The target was a DnaA N-terminal domain-containing protein from Actinomycetota: MELQEIRNRWNEVLDAVLEVDRVSWLSFFDARLAEFDGTVLTLDFSDARKLSSSHEFSQVRINQHQILTQAIYKVFNIEVRIAEQ

The starting binder was a nanobody, numbered sequentially along its chain: QVQLQESGGGLVQAGGSLRLSCAASGNLSDFGRAGWYRQAPGKEREFVAGIQGSTTNYADSVKGRFTISRDNAKNTVYLQMNSLKPEDTAVYYCAALPNSSNLRYWGQGTQVTVSS

This is the structural model for those sequences.
């Protein structure tokens, strides 16, 4: 599975996220898909808003990542982890 | 080179309306996701409205007053702003995130000023 394949169907992933949680859909709406190494999909928010990921991994953000990974699984049948940069 | 160009900004009294337009000036073969953002002086850029296909979403502060829409034939995205408030004063930016690339395209911004 190559990164461009994920990009080509990213709207399907976001639609699946929206079916579960509109707030999560909004949180990932402006992400660029920066890298995929076969296991970790890296999202880039750097040009849309301030990045201030000091160290806090709120339970809300953890749940949003789980929603996103489940949406990716629904569309592609692959298990990924999400990183942000 | 693809560029997005906003128009329709200006000065309006509170309670008034404006319609912003965002047109691509190059060959944008895939909109993917598009949206409007705004930035007031001294504040961070914030999301206003987004569109993906026919699905729309709005920041809570503008829900019910602003409407995003898209004309794919004209390669243009719109923001209808009604019941404007002084708090809506900002530079408004449109953005497009095509699914075929990892690039986000930004417009240059258009000033909206709402006077009391």
């Amino acid at each position: 599975m190559e990164l461009q394949e994920i990009r080509n169907r990213w709207n399907e992933v976001l639609d699946a996220v929206l079916e579960v949680d509109r707030v999560s859909w909004l949180s990932f709406f402006d992400a660029r898909l920066a890298e995929f190494d076969g296991t970790v999909l890296t999202l880039d928010f750097s040009d849309a808003r301030k990045l201030s990921s000091s160290h806090e991994f709120s339970q809300v953000r953890i749940n949003q990542h789980q929603i996103l990974t489940q949406a990716i699984y629904k569309v592609f049948n692959i298990e990924v982890r999400i990183a942000e940069q | 080179q693809v560029q997005l160009q906003e128009s329709g900004g200006g000065l309006v009294q509170a309670g008034g309306s404006l319609r912003l337009s965002c047109a691509a000036s190059g060959n944008l073969s895939d909109f993917g996701r598009a949206g409007w953002y705004r930035q007031a002086p001294g504040k961070e850029r914030e999301f206003v409205a987004g569109i993906q296909g026919s699905t729309t979403n709005y920041a809570d502060s503008v829900k019910g007053r602003f409407t995003i829409s898209r004309d794919n034939a004209k390669n243009t995205v719109y923001l209808q702003m009604n019941s404007l408030k002084p708090e809506d004063t900002a530079v408004y930016y449109c953005a497009a995130l095509p699914n075929s690339s990892n690039l986000r395209y930004w417009g240059q911004g258009t000033q909206v000023t709402v006077s009391s």

The site spanned a helical face of the target (including R7, N11, L14, D15, R22, W25 and F29), nearby strand residues such as R32, and loops carrying D30, A31 and D47. All structures and binding effects here were computed, and none were measured.

## Variant 1: R33Y+I51L

The binder's R33, in CDR1, lay against target W10, L14 and F29 and hydrogen-bonded to the backbone of F29 and A31. Its I51, in CDR2, grazed F29. With R33Y+I51L, affinity was predicted to decrease. No reliable pose emerged, and neither swap could be blamed alone.

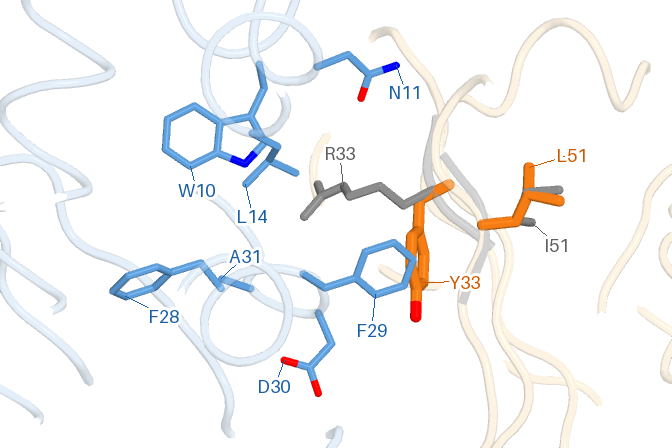
R33Y+I51L near target W10, L14, F29 and A31, with old side chains gray, new ones orange and target residues blue. Here and below, any dashes link polar atoms that lie close in one sampled model; the discussion ignores those that don't recur across predictions.

## Variant 2: N102D

In CDR3, N102 made a backbone hydrogen bond to target R32. On this prediction, N102D left binding about the same, and it was not kept. The aspartate formed a salt bridge with target R7, perhaps only offsetting the lost bond to R32.

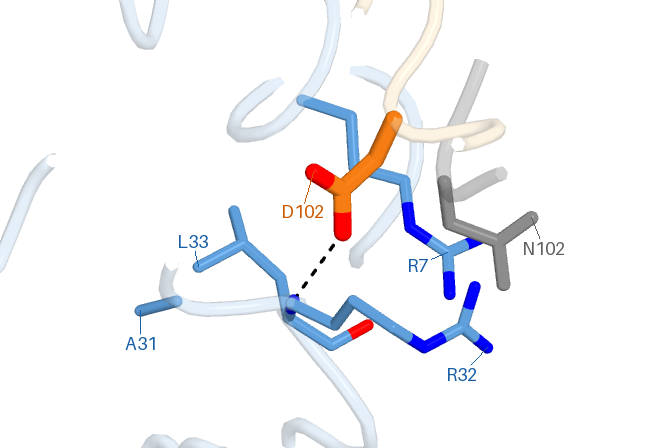
N102D beside target R7 and R32.

## Variant 3: R33Q

R33Q alone replaced the arginine that bonded to the target's F29 and A31 backbone. Once it was introduced, the nanobody became a weaker predicted binder, with no dependable pose. Glutamine can donate hydrogen bonds, but it is shorter and uncharged, and may not have reached those partners.

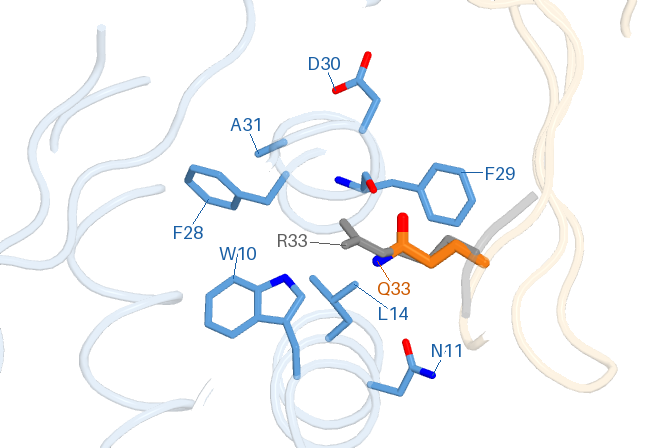
R33Q near target W10, L14, F29 and A31.

## Variant 4: A34L

The binder's A34, in CDR1, only brushed target F29. Engineered into the running best, A34L preserved predicted binding and was not adopted. Leucine was just as marginal a contact, so its bulk apparently added nothing to the interface.

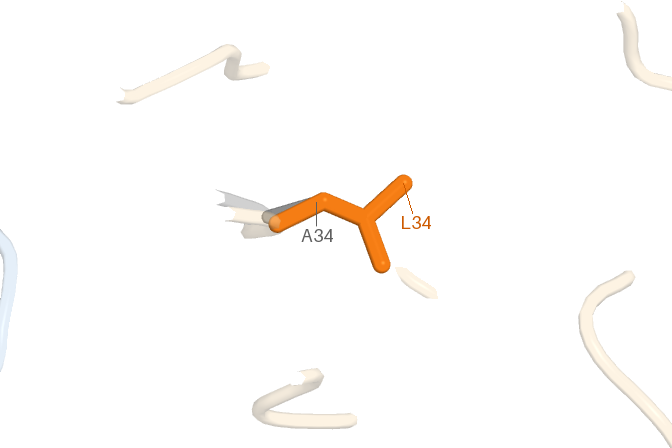
A34L, with no target residue close enough to be drawn.

## Variant 5: R33S+L103G

This variant replaced R33, with its contacts around target F29, and CDR3's L103, which grazed target R32. Relative to the running best, R33S+L103G made the modelled interaction weaker. The binder could not be placed reliably. Losing the arginine was a plausible cause, though glycine may also have loosened the loop.

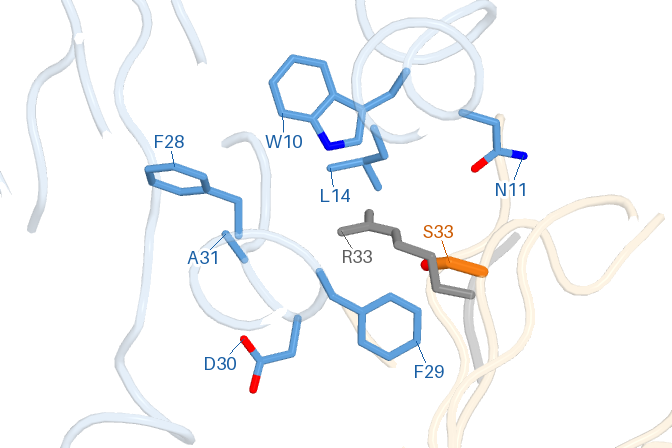
The R33S swap near target W10, L14, F29 and A31.

## Variant 6: Q52Y

In CDR2, Q52 rested on target N11 and L14 and hydrogen-bonded to D15 and the N11 backbone. With Q52Y, affinity was expected to increase, and this became the running best. Tyrosine contacted N11, L14, D15, W25 and F29, with hydrogen bonds to D15 and W25. Its ring probably covered more nonpolar surface while its hydroxyl served the polar edge.

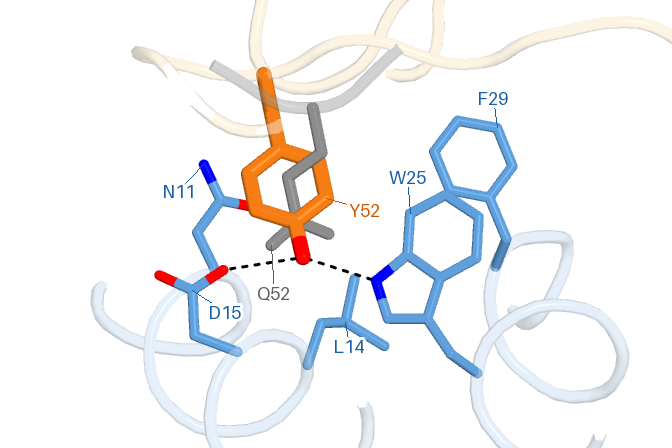
Q52Y among target N11, L14, D15, W25 and F29.

## Variant 7: R33S

R33S came alone here, at a position that now touched target L14 and F29 and still bonded to the F29 and A31 backbone. On this prediction, binding was far weaker. No trustworthy pose remained. Serine was presumably too short for either the packing or the bonds.

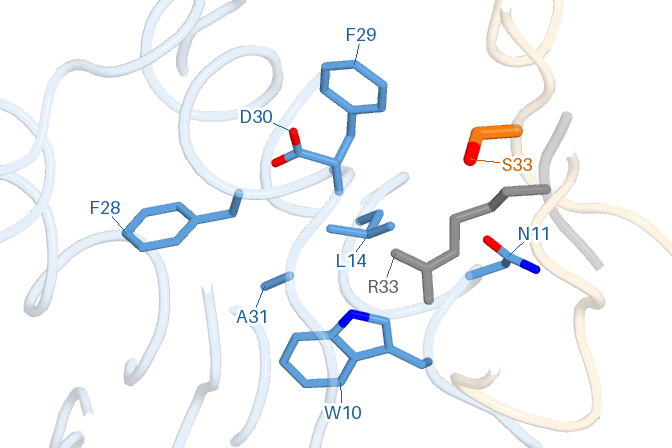
R33S near target L14, F29 and A31.

## Variant 8: N57F

CDR2's N57 hydrogen-bonded to target R22 and lay against R22 and W25. Once N57F was introduced, the nanobody became a weaker binder in the model. Its pose was uncertain, but phenylalanine cannot accept the bond from R22 and may have been too bulky.

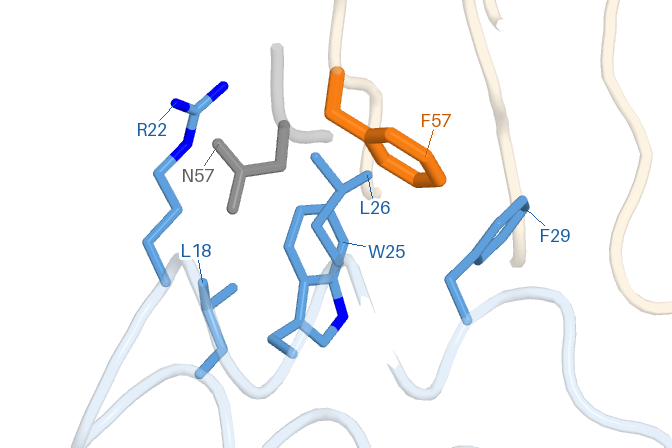
N57F near target R22, W25 and L26.

## Variant 9: R33K

R33K kept the positive charge at the position touching target L14, F29 and A31. Engineered into the running best, it greatly loosened predicted binding and left no credible pose. Charge alone seemed insufficient: lysine lacks the flat guanidinium group that lets arginine bridge neighbouring backbone carbonyls.

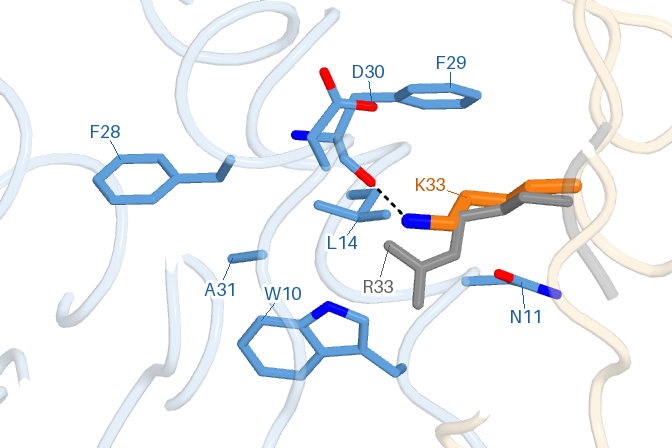
R33K near target L14, F29 and A31.

## Variant 10: A34V+A59V

The binder's A34 skimmed target F29, and A59 in CDR2 skimmed target R22. Relative to the running best, A34V+A59V made the computed interaction far stronger, and both swaps were carried forward.

The valines themselves stayed peripheral, with V34 near F29 and V59 near R22 and L26. Elsewhere, binder Y37 gained packing on target A48, R45 a bond to the A48 backbone, and T55 packing on W25. Binder L97 lost its packing on target D30, and R104 its salt bridge to it. The pair may have subtly reseated the nanobody, but neither swap was tested alone.

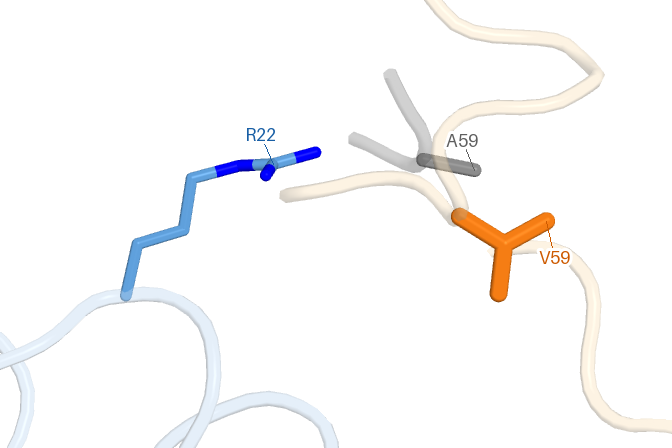
The A59V swap beside target R22.

## Variant 11: R33K

R33K was tried in the new background, where R33 touched target W10, L14 and F29 and retained both backbone bonds. With this swap, affinity was predicted to fall sharply, and no pose was convincing. The valines apparently could not make up for the missing guanidinium.

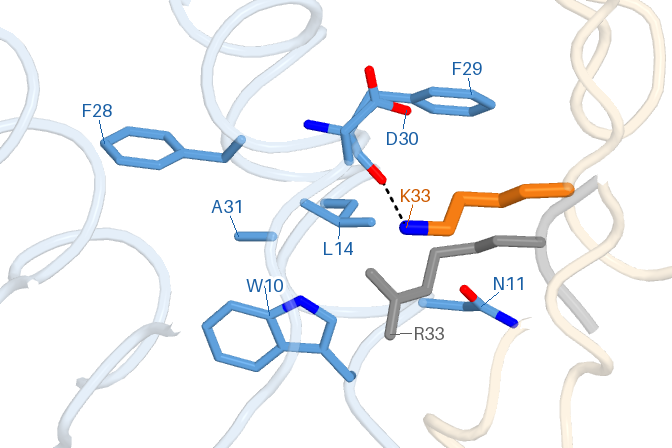
R33K near target W10, L14, F29 and A31.

## Variant 12: N102D

By now, binder N102 hydrogen-bonded to target R7 and R32 and rested against R7. On this prediction, N102D made binding weaker. Aspartate only grazed the two arginines, and binder T55 lost its contact with target W25. The swap had been neutral earlier, so the cost probably arose because asparagine now had more contacts to lose.

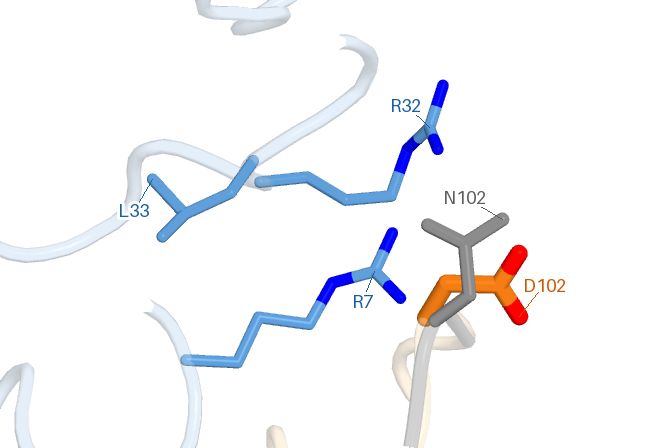
N102D beside target R7 and R32.

## Variant 13: R33Q

R33Q was also revisited, replacing the arginine set against target W10, L14, F29 and A31. Once it was introduced, the nanobody became a much weaker predicted binder and could not be positioned with confidence. A neutral amide again seemed a poor substitute for arginine's reach and bonding.

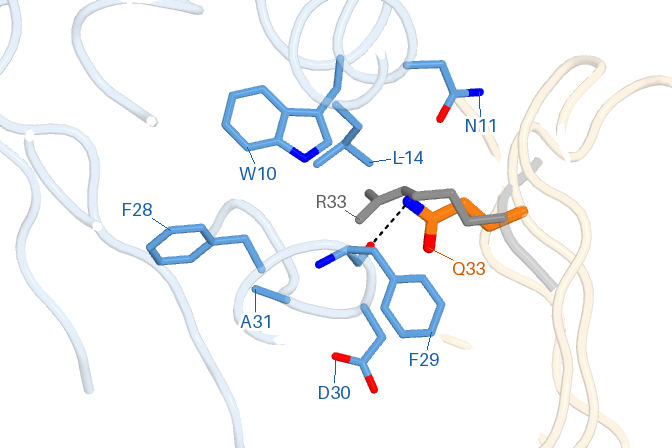
R33Q near target W10, L14, F29 and A31.

## Variant 14: Y52F

Y52F removed the hydroxyl from a binder residue that contacted target N11, L14, D15, W25 and F29 and hydrogen-bonded to D15 and W25. Engineered into the running best, it loosened modelled binding greatly. There was no reliable pose to inspect, but the loss suggested that the position needed a polar group, which both glutamine and tyrosine had supplied.

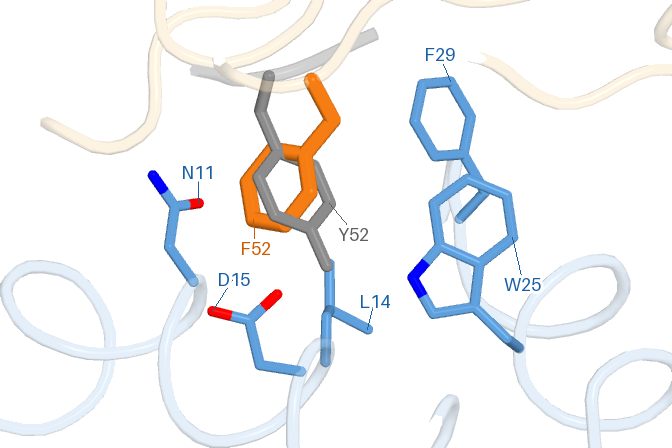
Y52F among target N11, L14, D15, W25 and F29.

## Variant 15: N99D

CDR3's N99 hydrogen-bonded to target N11 and, through its backbone, to target Q4. Relative to the running best, N99D made the predicted interaction stronger, and it was kept. Only the Q4 bond remained, and binder R45 lost its bond to target A48, so the contacts did not explain the gain. Longer-range attraction to target R7 was one possibility.

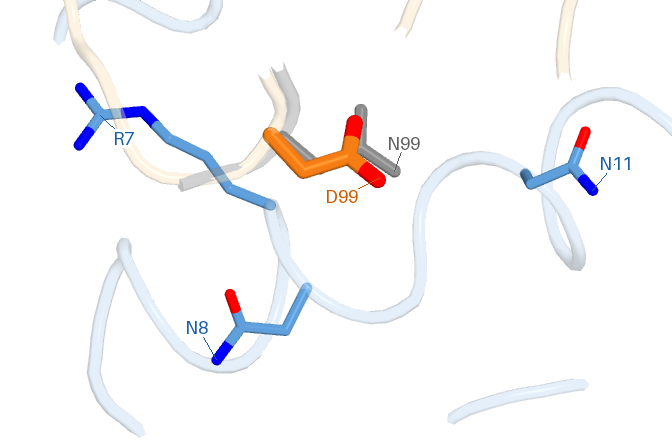
N99D near target R7, N8 and N11.

## Variant 16: N102Y

Binder N102 still bonded to target R7 and R32. With N102Y, affinity was expected to stay put, and the running best was retained. Tyrosine left R7, lay along target R32, L33, A34 and D44, and hydrogen-bonded to R32 and D44. Binder R104 lost its packing on target A48, and W106 its bond to the D47 backbone, so gains and losses may have cancelled.

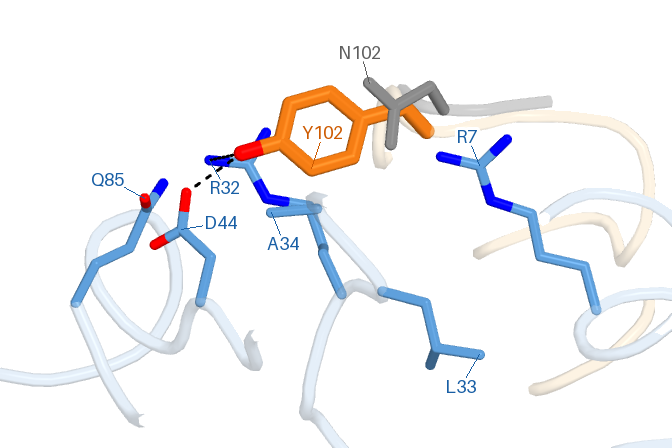
N102Y beside target R7, R32, L33, A34 and D44.

## Overall best design

The best design carried A34V+Q52Y+A59V+N99D. It was predicted to bind far better than the start, with a confidently modelled interface.

Its sequence was: QVQLQESGGGLVQAGGSLRLSCAASGNLSDFGRVGWYRQAPGKEREFVAGIYGSTTNYVDSVKGRFTISRDNAKNTVYLQMNSLKPEDTAVYYCAALPDSSNLRYWGQGTQVTVSS

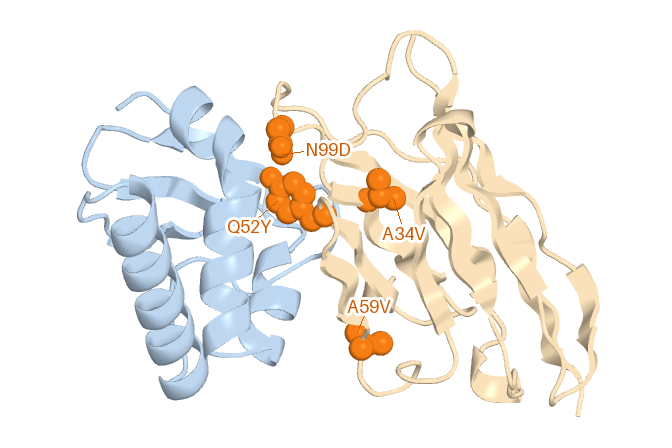
The final complex, with the target pale blue, the binder pale orange and side chains that differ from the start as orange spheres.

## What the target wanted

The predictions favored arginine at binder position 33, bonded to the target's F29 and A31 backbone, and tyrosine at 52, which in the final model lay on W10, N11 and L14 and bonded to the N11 backbone. They also favored asparagine at 57 facing target R22, aspartate at 99, and the valine pair at 34 and 59. At 102, asparagine and tyrosine did about equally well.

Untested binder residues completed the modelled interface, including F47 on target L26 and F29, Y37 on D30 and A48, and salt bridges from D60 to target R22 and from R104 to target D47.

The predictions argued against every replacement tried for R33, even lysine, against phenylalanine at 52 or 57, and against aspartate at 102 once asparagine there engaged both target arginines.